User: How can a small helical binder grip a site where exposed aromatic and aliphatic side chains lie among charges and loop backbone? The target is a bacterial DUF1579 domain-containing protein, and the binder has 87 residues.

Target: MRLLLSTAPGEDRKDAMQLYGQLAGKWQTTITYYPINGPERTAIGEWEFGYALEGRAVIDVWQIPTRATALDTGISVECGLCVRVYDPVLDLWKFTFHGPLYRTTINMLAYPIGNEIVQERLEGRDIVRWIFSDITWNDFNWRAIRSKDGGRSWRTEQVLQAKRSEN

Starting binder: SSSSSSLSFSSDSSLRKAIRETAEFVAGGNDPEIKKKLAKMSYEELVEAAEKQVEKELRESGGGFESAMLKHLAEIAEDLREELARR

Structure prediction before any mutation:
């Protein structure tokens, strides 16, 4: 029995854990970056979701390129560790991303809107959203978008397609 | 047995392909015409293209996540340049 990782959602959070629990497992990803003043960049990577804290947290790690490629080349482009915890008083999720290669820590609030999972933060006057969409057992889409006008219009900064790779 | 030597020897072409694909990623561009141009470059030309592209983007970046990503891509380009120098 491992303290670090759990195999299932916790009983005291069972219903809430379904939101991110549908993503549990391993995914091969294709991500495209849309920089403001540069070319599009596309890479293949990996994203893995699991449980921690006796099923009270969803954790994930993601990276580009894939682990096999990064080990071969000794080069990592991006990687991150995320922790997601439900707050039953606020009825929302608190999300933290740690990206060591870019030395970033990002905090967001997360909640469902329809069939999407919206993760949102304010960045100065900008609204930033990281959104899971079109979620099935085998596939999901994800996008990072930004609004500079209070949510009236949105620029797409990144898109990602994921395909389940194990189980 | 010689199985470990065959693995390390036979994987050289896949390693060179992966490193070249990394350089192409840093240089950027999903446009088929840009990809064709990058594919025809020598490795040295490709590393130079990647360095120049990232430097240009850094001069124009406003900060934040994109700037942090570009700084890391610049470090990757430097690593690729150092790999060239070892040849």
């Amino acid at each position: 029995m491992r303290l670090l990782l759990s195999t299932a959602p916790g009983e005291d959070r069972k219903d809430a854990m379904q939101l991110y629990g549908q993503l549990a497992g391993k995914w091969q990803t294709t991500i495209t970056y849309y920089p403001i003043n540069g070319p599009e960049r596309t890479a293949i990577g990996e994203w893995e979701f699991g449980y921690a804290l006796e099923g009270r947290a969803v954790i994930d790690v993601w990276q580009i390129p894939t682990r096999a490629t990064a080990l071969d080349t000794g080069i990592s482009v991006e990687c991150g560790l995320c922790v997601r915890v439900y707050d039953p008083v606020l009825d929302l999720w608190k999300f933290t991303f740690h990206g060591p290669l870019y030395r970033t820590t990002i905090n967001m609030l997360a909640y469902p809107i329809g069939n999407e999972i919206v993760q949102e933060r304010l960045e100065g006057r900008d609204i930033v959203r990281w959104i899971f969409s079109d979620i099935t057992w085998n596939d999901f889409n994800w996008r990072a978008i930004r609004s500079k006008d209070g949510g009236r219009s949105w620029r797409t900064e990144q898109v990602l397609q994921a395909k389940r790779s194990e189980n | 047995s010689s199985s470990s030597s065959s693995l390390s020897f036979s994987s050289d072409s896949s390693l060179r392909k992966a490193i070249r694909e990394t350089a192409e990623f840093v240089a950027g561009g999903n446009d088929p015409e840009i990809k064709k141009k990058l594919a025809k470059m020598s490795y040295e030309e490709l590393v130079e293209a990647a360095e120049k592209q990232v430097e240009k983007e850094l001069r124009e970046s406003g900060g934040g996540f994109e700037s942090a990503m570009l700084k890391h891509l610049a470090e990757i380009a430097e690593d690729l340049r150092e790999e060239l120098a070892r040849r």

Advisor: It has to cover the greasy patches without stranding the polar groups beside them. All structures and outcomes here come from prediction, with no binding measured. Each trial is compared with the reference, the best design so far.

User: The first trial is His72→Leu. In binder helix 4, this histidine hydrogen-bonds to the target's Ser76 backbone and rests against its Val77, Leu101 and Tyr102.

Advisor: The variant ranks far worse, and the model cannot place it reliably. Leucine offers neither a flat ring nor a side-chain hydrogen bond, and either loss could matter.

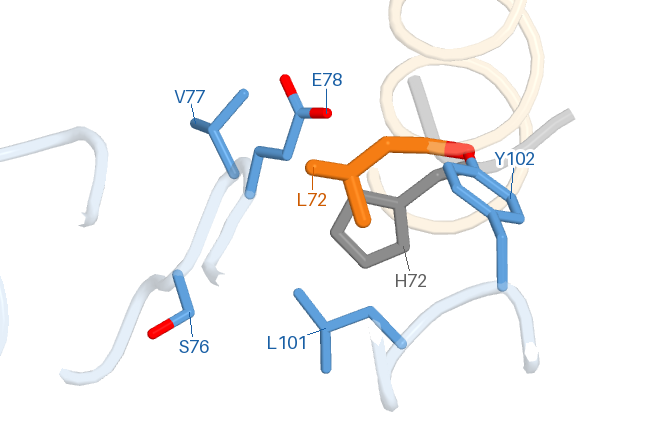
His72→Leu near target Ser76, Val77, Leu101 and Tyr102, with the old side chain gray, the new one orange and target residues blue. Here and below, any dashes link polar atoms that lie close in one sampled model; the description keeps to bonds found in a majority of the models.

User: What about Asn30→His with Phe65→Lys? The loop asparagine hydrogen-bonds to target Glu40 and Thr42, while Phe65 in helix 4 leans on target Tyr102.

Advisor: Predicted binding is reduced. His30 touches Glu40 without those hydrogen bonds, and Lys65 trades aromatic packing for a position near the target's like-charged Arg121. Either mutation could be responsible.

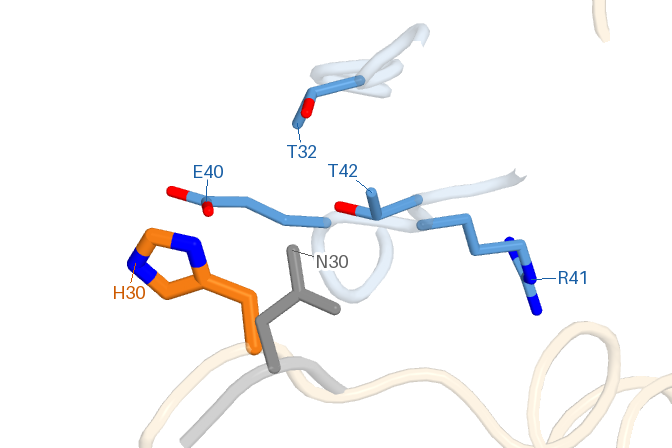
Asn30→His beside target Glu40 and Thr42.

User: And Gly28→Gln? This loop glycine only grazes target Pro39, Glu40 and Arg41.

Advisor: It is much less likely to bind, by the model, and no dependable pose emerges. Such faint contacts explain little, but the loop may need a backbone shape that glycine adopts most easily.

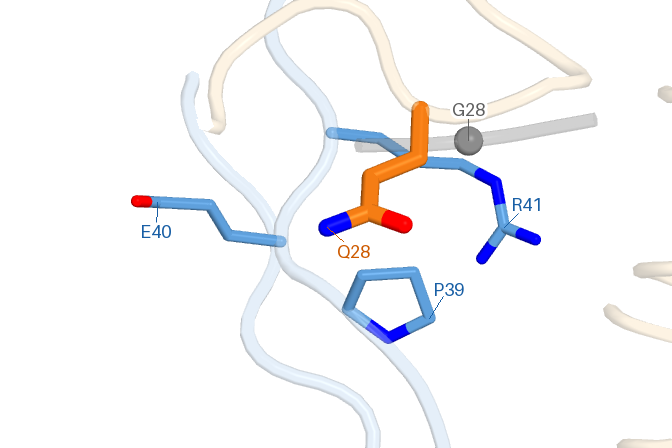
Gly28→Gln near target Pro39, Glu40 and Arg41.

User: Next come Phe25→Leu and Val26→Ala in helix 1. Both residues make backbone hydrogen bonds to target Arg41, and the phenylalanine packs against target Tyr33, Arg41, Thr42, Ala43 and Val77.

Advisor: The pair scores far below the reference, with no trustworthy placement. Leucine probably fills the ring's broad seat poorly, though shrinking Val26 may also unsettle the helix end.

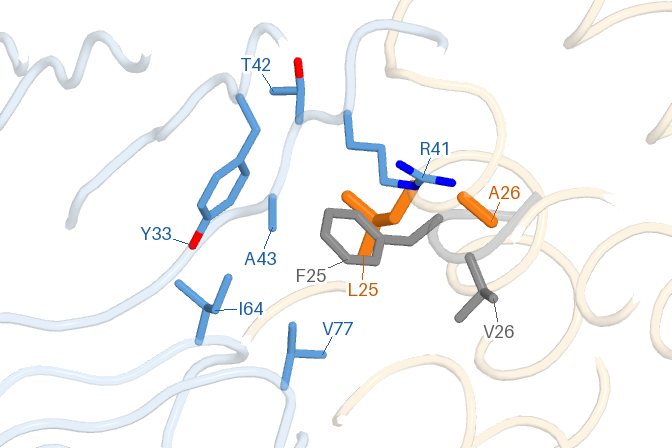
Phe25→Leu and Val26→Ala, overlaid on the earlier pose near target Tyr33, Arg41, Ala43 and Val77.

User: How does Glu60→Ile fare? In helix 3, the glutamate lies against target Asn37.

Advisor: Predicted binding is essentially unchanged, so the reference stays. Isoleucine touches Asn37 too, suggesting that this contact needs no charge.

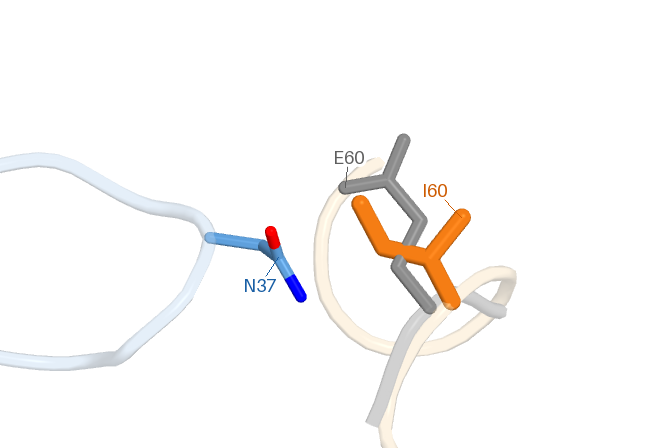
Glu60→Ile beside target Asn37.

User: Take Leu15→Phe with Glu66→Arg. Leu15 in helix 1 touches target Asp72 and Thr73. Glu66 in helix 4 contacts target Pro35 and forms a salt bridge with target Arg155, with the target's Glu157 nearby.

Advisor: Together they are predicted to be very harmful, leaving the pose uncertain. Arginine would turn the attraction to Arg155 into repulsion, but the bulkier ring at 15 could also contribute.

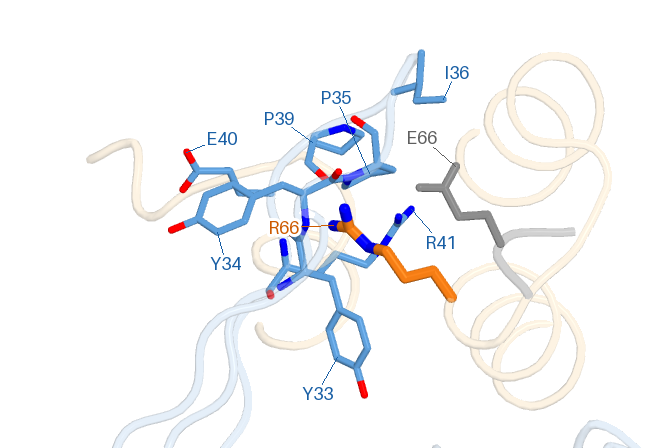
Glu66→Arg, overlaid on the earlier pose near target Tyr34, Pro35 and Ile36.

User: What does Phe65→Glu do to the residue that leans on target Tyr102?

Advisor: The design ranks worse. Glu65 forms a salt bridge with target Arg121 but sits near target Glu123 and gives up the Tyr102 contact. Both charges tried here lose that packing, so a hydrophobic face seems more useful.

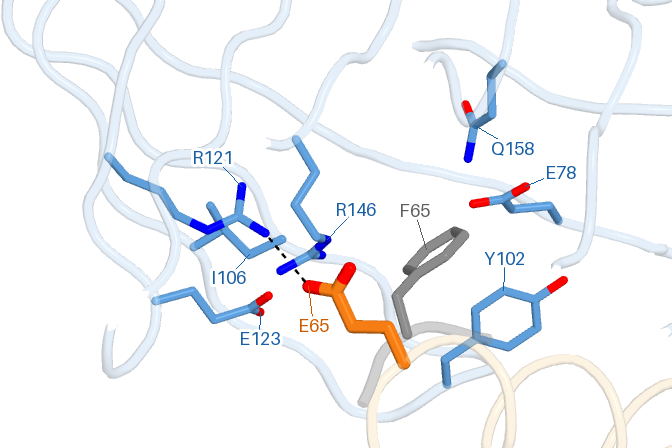
Phe65→Glu among target Tyr102, Arg121 and Glu123.

User: Suppose Glu66→Arg, at the salt bridge to target Arg155, comes with Ile76→Ala. That helix 4 isoleucine packs against target Ile75 and Val77.

Advisor: Predicted binding is sharply reduced, and the model settles on no pose. Alanine would leave a hydrophobic patch less covered. Arg66 has now appeared in two poor pairs, which casts suspicion on it without isolating it.

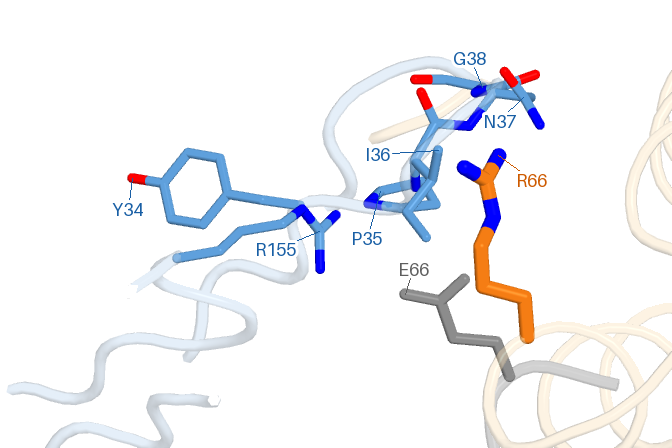
Glu66→Arg, overlaid on the earlier pose near target Pro35, Ile36 and Arg155.

User: What about Gly28→Trp, at the glycine that skims target Pro39, Glu40 and Arg41?

Advisor: It scores below the reference. The ring merely brushes Pro39, and helix 1 meets the target's Asp72 to Ile75 stretch through Lys17 and Ala18 instead of Leu15 and Ile19. Tryptophan does less harm than the smaller glutamine, so lost glycine flexibility is a likelier explanation than bulk alone.

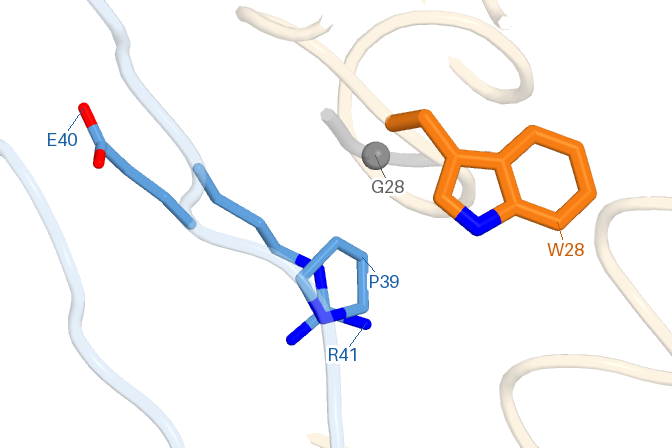
Gly28→Trp near target Pro39, Glu40 and Arg41.

User: Phe25→Tyr adds a hydroxyl to the ring seated among target Tyr33, Arg41, Thr42, Ala43 and Val77. What happens?

Advisor: By the model, it is less likely to bind. The ring loses Tyr33, and binder Gly29 loses its backbone hydrogen bond with target Glu40. The hydroxyl may be hard to accommodate, nudging the ring and the following loop.

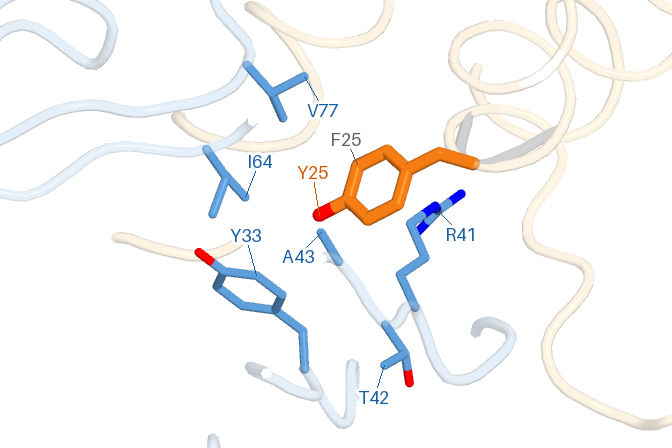
Phe25→Tyr among target Tyr33, Arg41, Thr42, Ala43 and Val77.

User: And Ser14→Gln? This helix 1 serine has no lasting contact with the target.

Advisor: Predicted binding is improved, and this becomes the reference. Gln14 hydrogen-bonds to the backbone of target Leu71 and Asp72 and lies against Thr73, probably because its amide reaches where serine cannot.

The pose also shifts. Binder Leu15 and Ile19 let go, Lys17 forms a salt bridge with target Asp72, and Ala18 meets target Ile75. A similar exchange accompanied Trp28, so the new hydrogen bonds look like the better explanation.

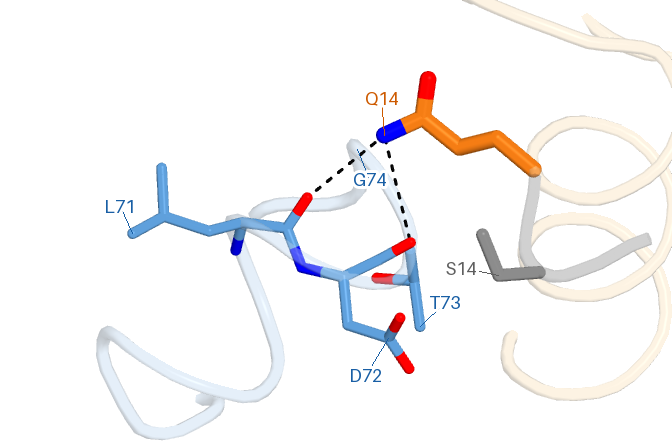
Ser14→Gln near target Leu71, Asp72 and Thr73, with the old binder overlaid on the new pose.

User: Now Ala18→Gly joins Phe25→Tyr. The alanine touches target Ile75, and the phenylalanine still occupies its seat by target Tyr33 and Val77.

Advisor: This ranks far worse. Gly18 hardly reaches the target, and Tyr25 packs only against Arg41 and Ala43. Tyrosine was already unfavorable in the earlier reference, and glycine plausibly adds to the damage by removing a methyl contact and loosening the helix.

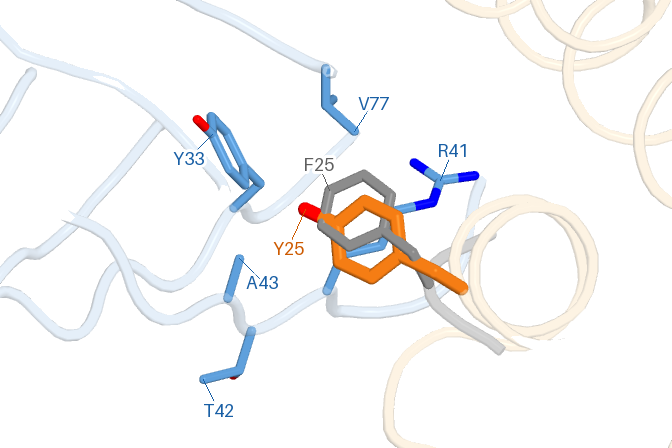
Phe25→Tyr near target Tyr33, Arg41, Ala43 and Val77.

User: Glu75→Thr changes a helix 4 residue that forms a salt bridge with target Arg103. How does it compare?

Advisor: It is predicted to be harmless, and the reference stands. Threonine makes no steady contact, so the bridge seems to add little, perhaps because water competes for both charges.

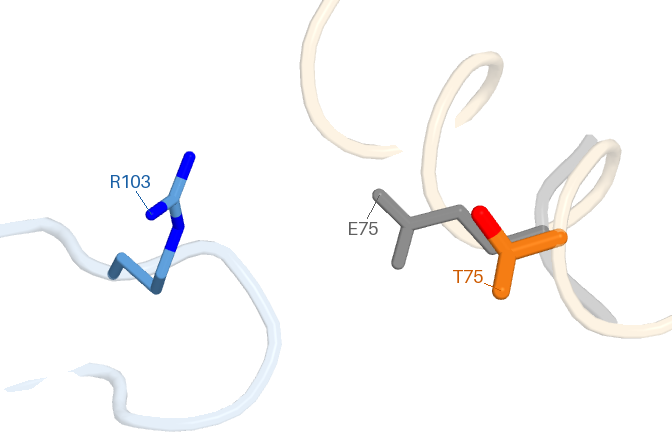
Glu75→Thr near target Arg103.

User: Consider Glu21→Tyr with Ala77→Val. Glu21 in helix 1 brushes target Pro65, Thr69 and Thr73, while Ala77 in helix 4 has no stable target contact.

Advisor: The pair scores above the reference, and both mutations are carried forward. Tyr21 packs against target Pro65, Thr69 and Ile75, a largely nonpolar surface that should suit a ring better than a carboxylate. Binder Val77 stays off the interface, so tyrosine is the likelier contributor, though it is not tested alone.

Elsewhere, binder Lys56 gains a hydrogen bond to the target's Asn37 backbone, while Gln14 loses its bond to Asp72 and Glu60 loses one to Asn37.

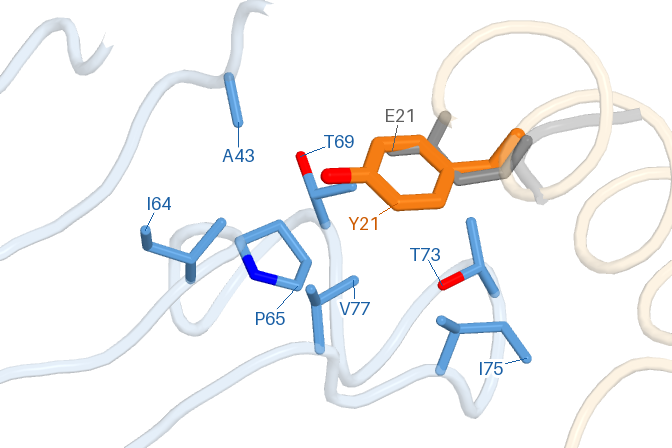
Glu21→Tyr near target Pro65, Thr69 and Ile75.

User: What about Asn30→His alone? In this reference, the asparagine simply rests against target Thr42.

Advisor: It ranks about the same and is not kept. Histidine touches target Glu40 and Thr42. This hints that Lys65 drove the earlier pair's decline, although Asn30 then had hydrogen bonds to lose.

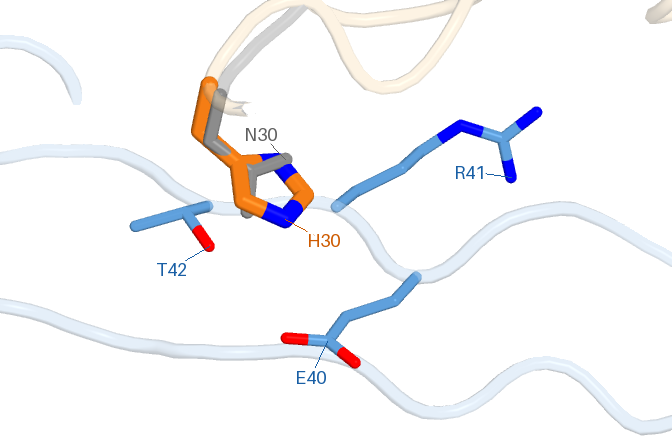
Asn30→His beside target Glu40 and Thr42.

User: Next are Gln14→Ser and Met69→Phe. Gln14 bonds to the target's Leu71 backbone and touches its Thr73. Met69 in helix 4 contacts target Tyr33 and Tyr102.

Advisor: The combination is predicted to be harmful. Ser14 loses the hydrogen bond. Phe69 adds contacts with target Val77 and Glu78, but binder Phe25 loses target Thr42 and binder Ala68 loses target Tyr102. Undoing the helpful glutamine could explain the decline, so phenylalanine's own effect remains unclear.

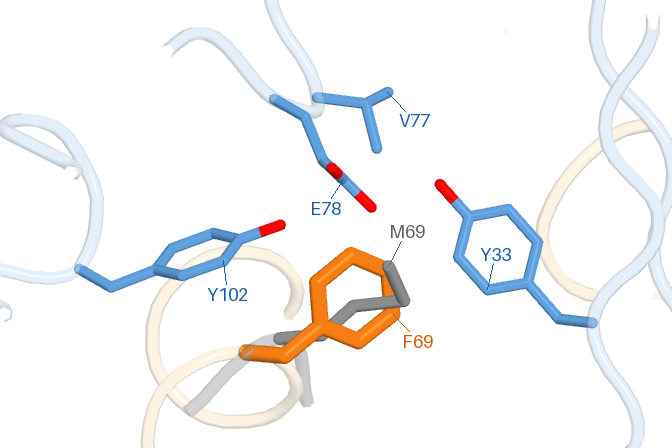
Met69→Phe among target Tyr33, Val77, Glu78 and Tyr102.

User: And Lys56→Ser, at the helix 3 lysine bonded to the target's Asn37 backbone?

Advisor: It scores level with the reference, which stays. Serine makes no persistent contact, so the bond from this flexible side chain appears dispensable.

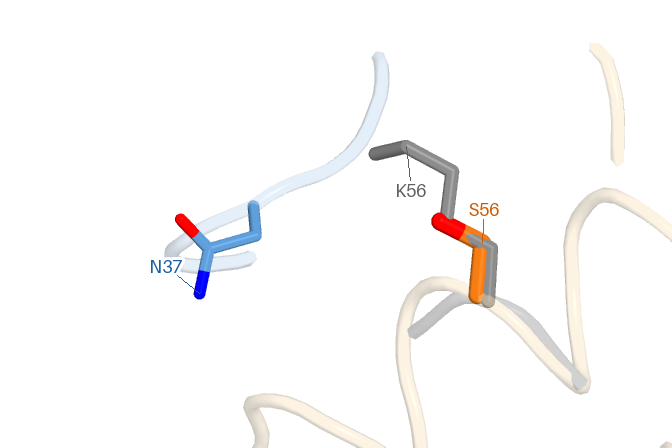
Lys56→Ser near target Asn37.

User: How about Lys71→Gln with His72→Tyr in helix 4? Lys71 has no regular target partner. His72 bonds to the target's Ser76 backbone and packs against its Val77, Leu101 and Tyr102.

Advisor: Predicted binding is about the same, and neither mutation is kept. Gln71 stays off the interface, while Tyr72 preserves the hydrogen bond and the ring's packing. Set beside leucine, this suggests that the position suits an aromatic hydrogen-bond donor.

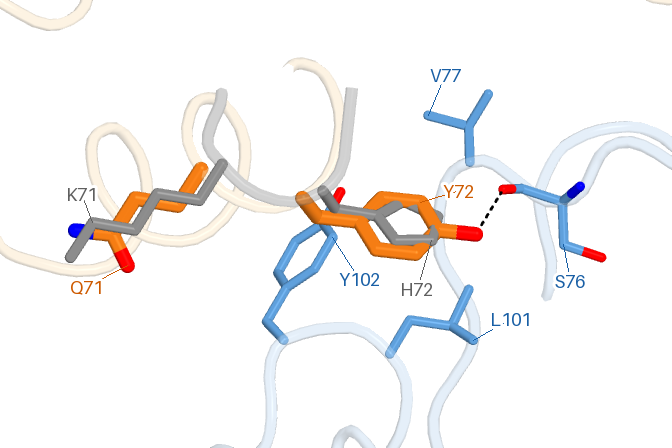
His72→Tyr and Lys71→Gln near target Ser76, Val77, Leu101 and Tyr102.

User: Which design is best overall?

Advisor: The one carrying Ser14→Gln, Glu21→Tyr and Ala77→Val. It ranks far better than the start, and its interface is predicted with confidence.

Final binder: SSSSSSLSFSSDSQLRKAIRYTAEFVAGGNDPEIKKKLAKMSYEELVEAAEKQVEKELRESGGGFESAMLKHLAEIVEDLREELARR

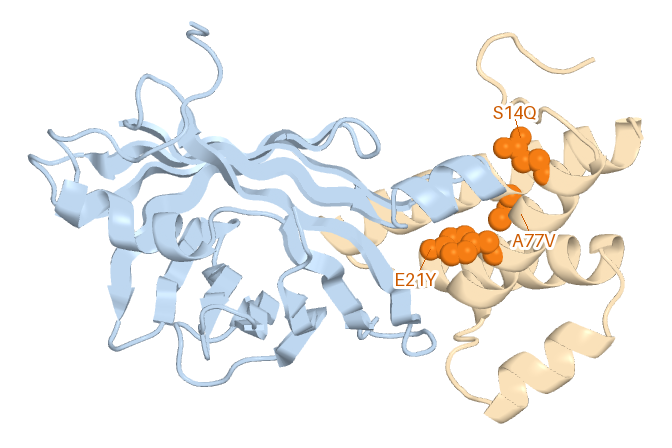
The final complex, with the target pale blue, the binder pale orange and side chains that differ from the start as orange spheres.

User: So what does this target want from a binder?

Advisor: The predictions favor an interface carried by helices 1 and 4. On helix 1, they favor phenylalanine at 25 against target Tyr33 and Val77, and a long amide at 14 reaching the target's Leu71 backbone. Tyrosine at 21 and alanine at 18 probably help by covering target Ile75.

On helix 4, they favor a hydrogen-bonding ring at 72, either histidine or tyrosine, and a hydrophobic face at 65 against target Tyr102. Keeping Glu66 and Ile76 looks prudent, though that evidence comes only from paired mutations.

Binder positions 30, 56, 60, 71 and 75 appear to tolerate change. The predictions argue against replacing Gly28, adding a hydroxyl at 25, putting a charge at 65 or using leucine at 72.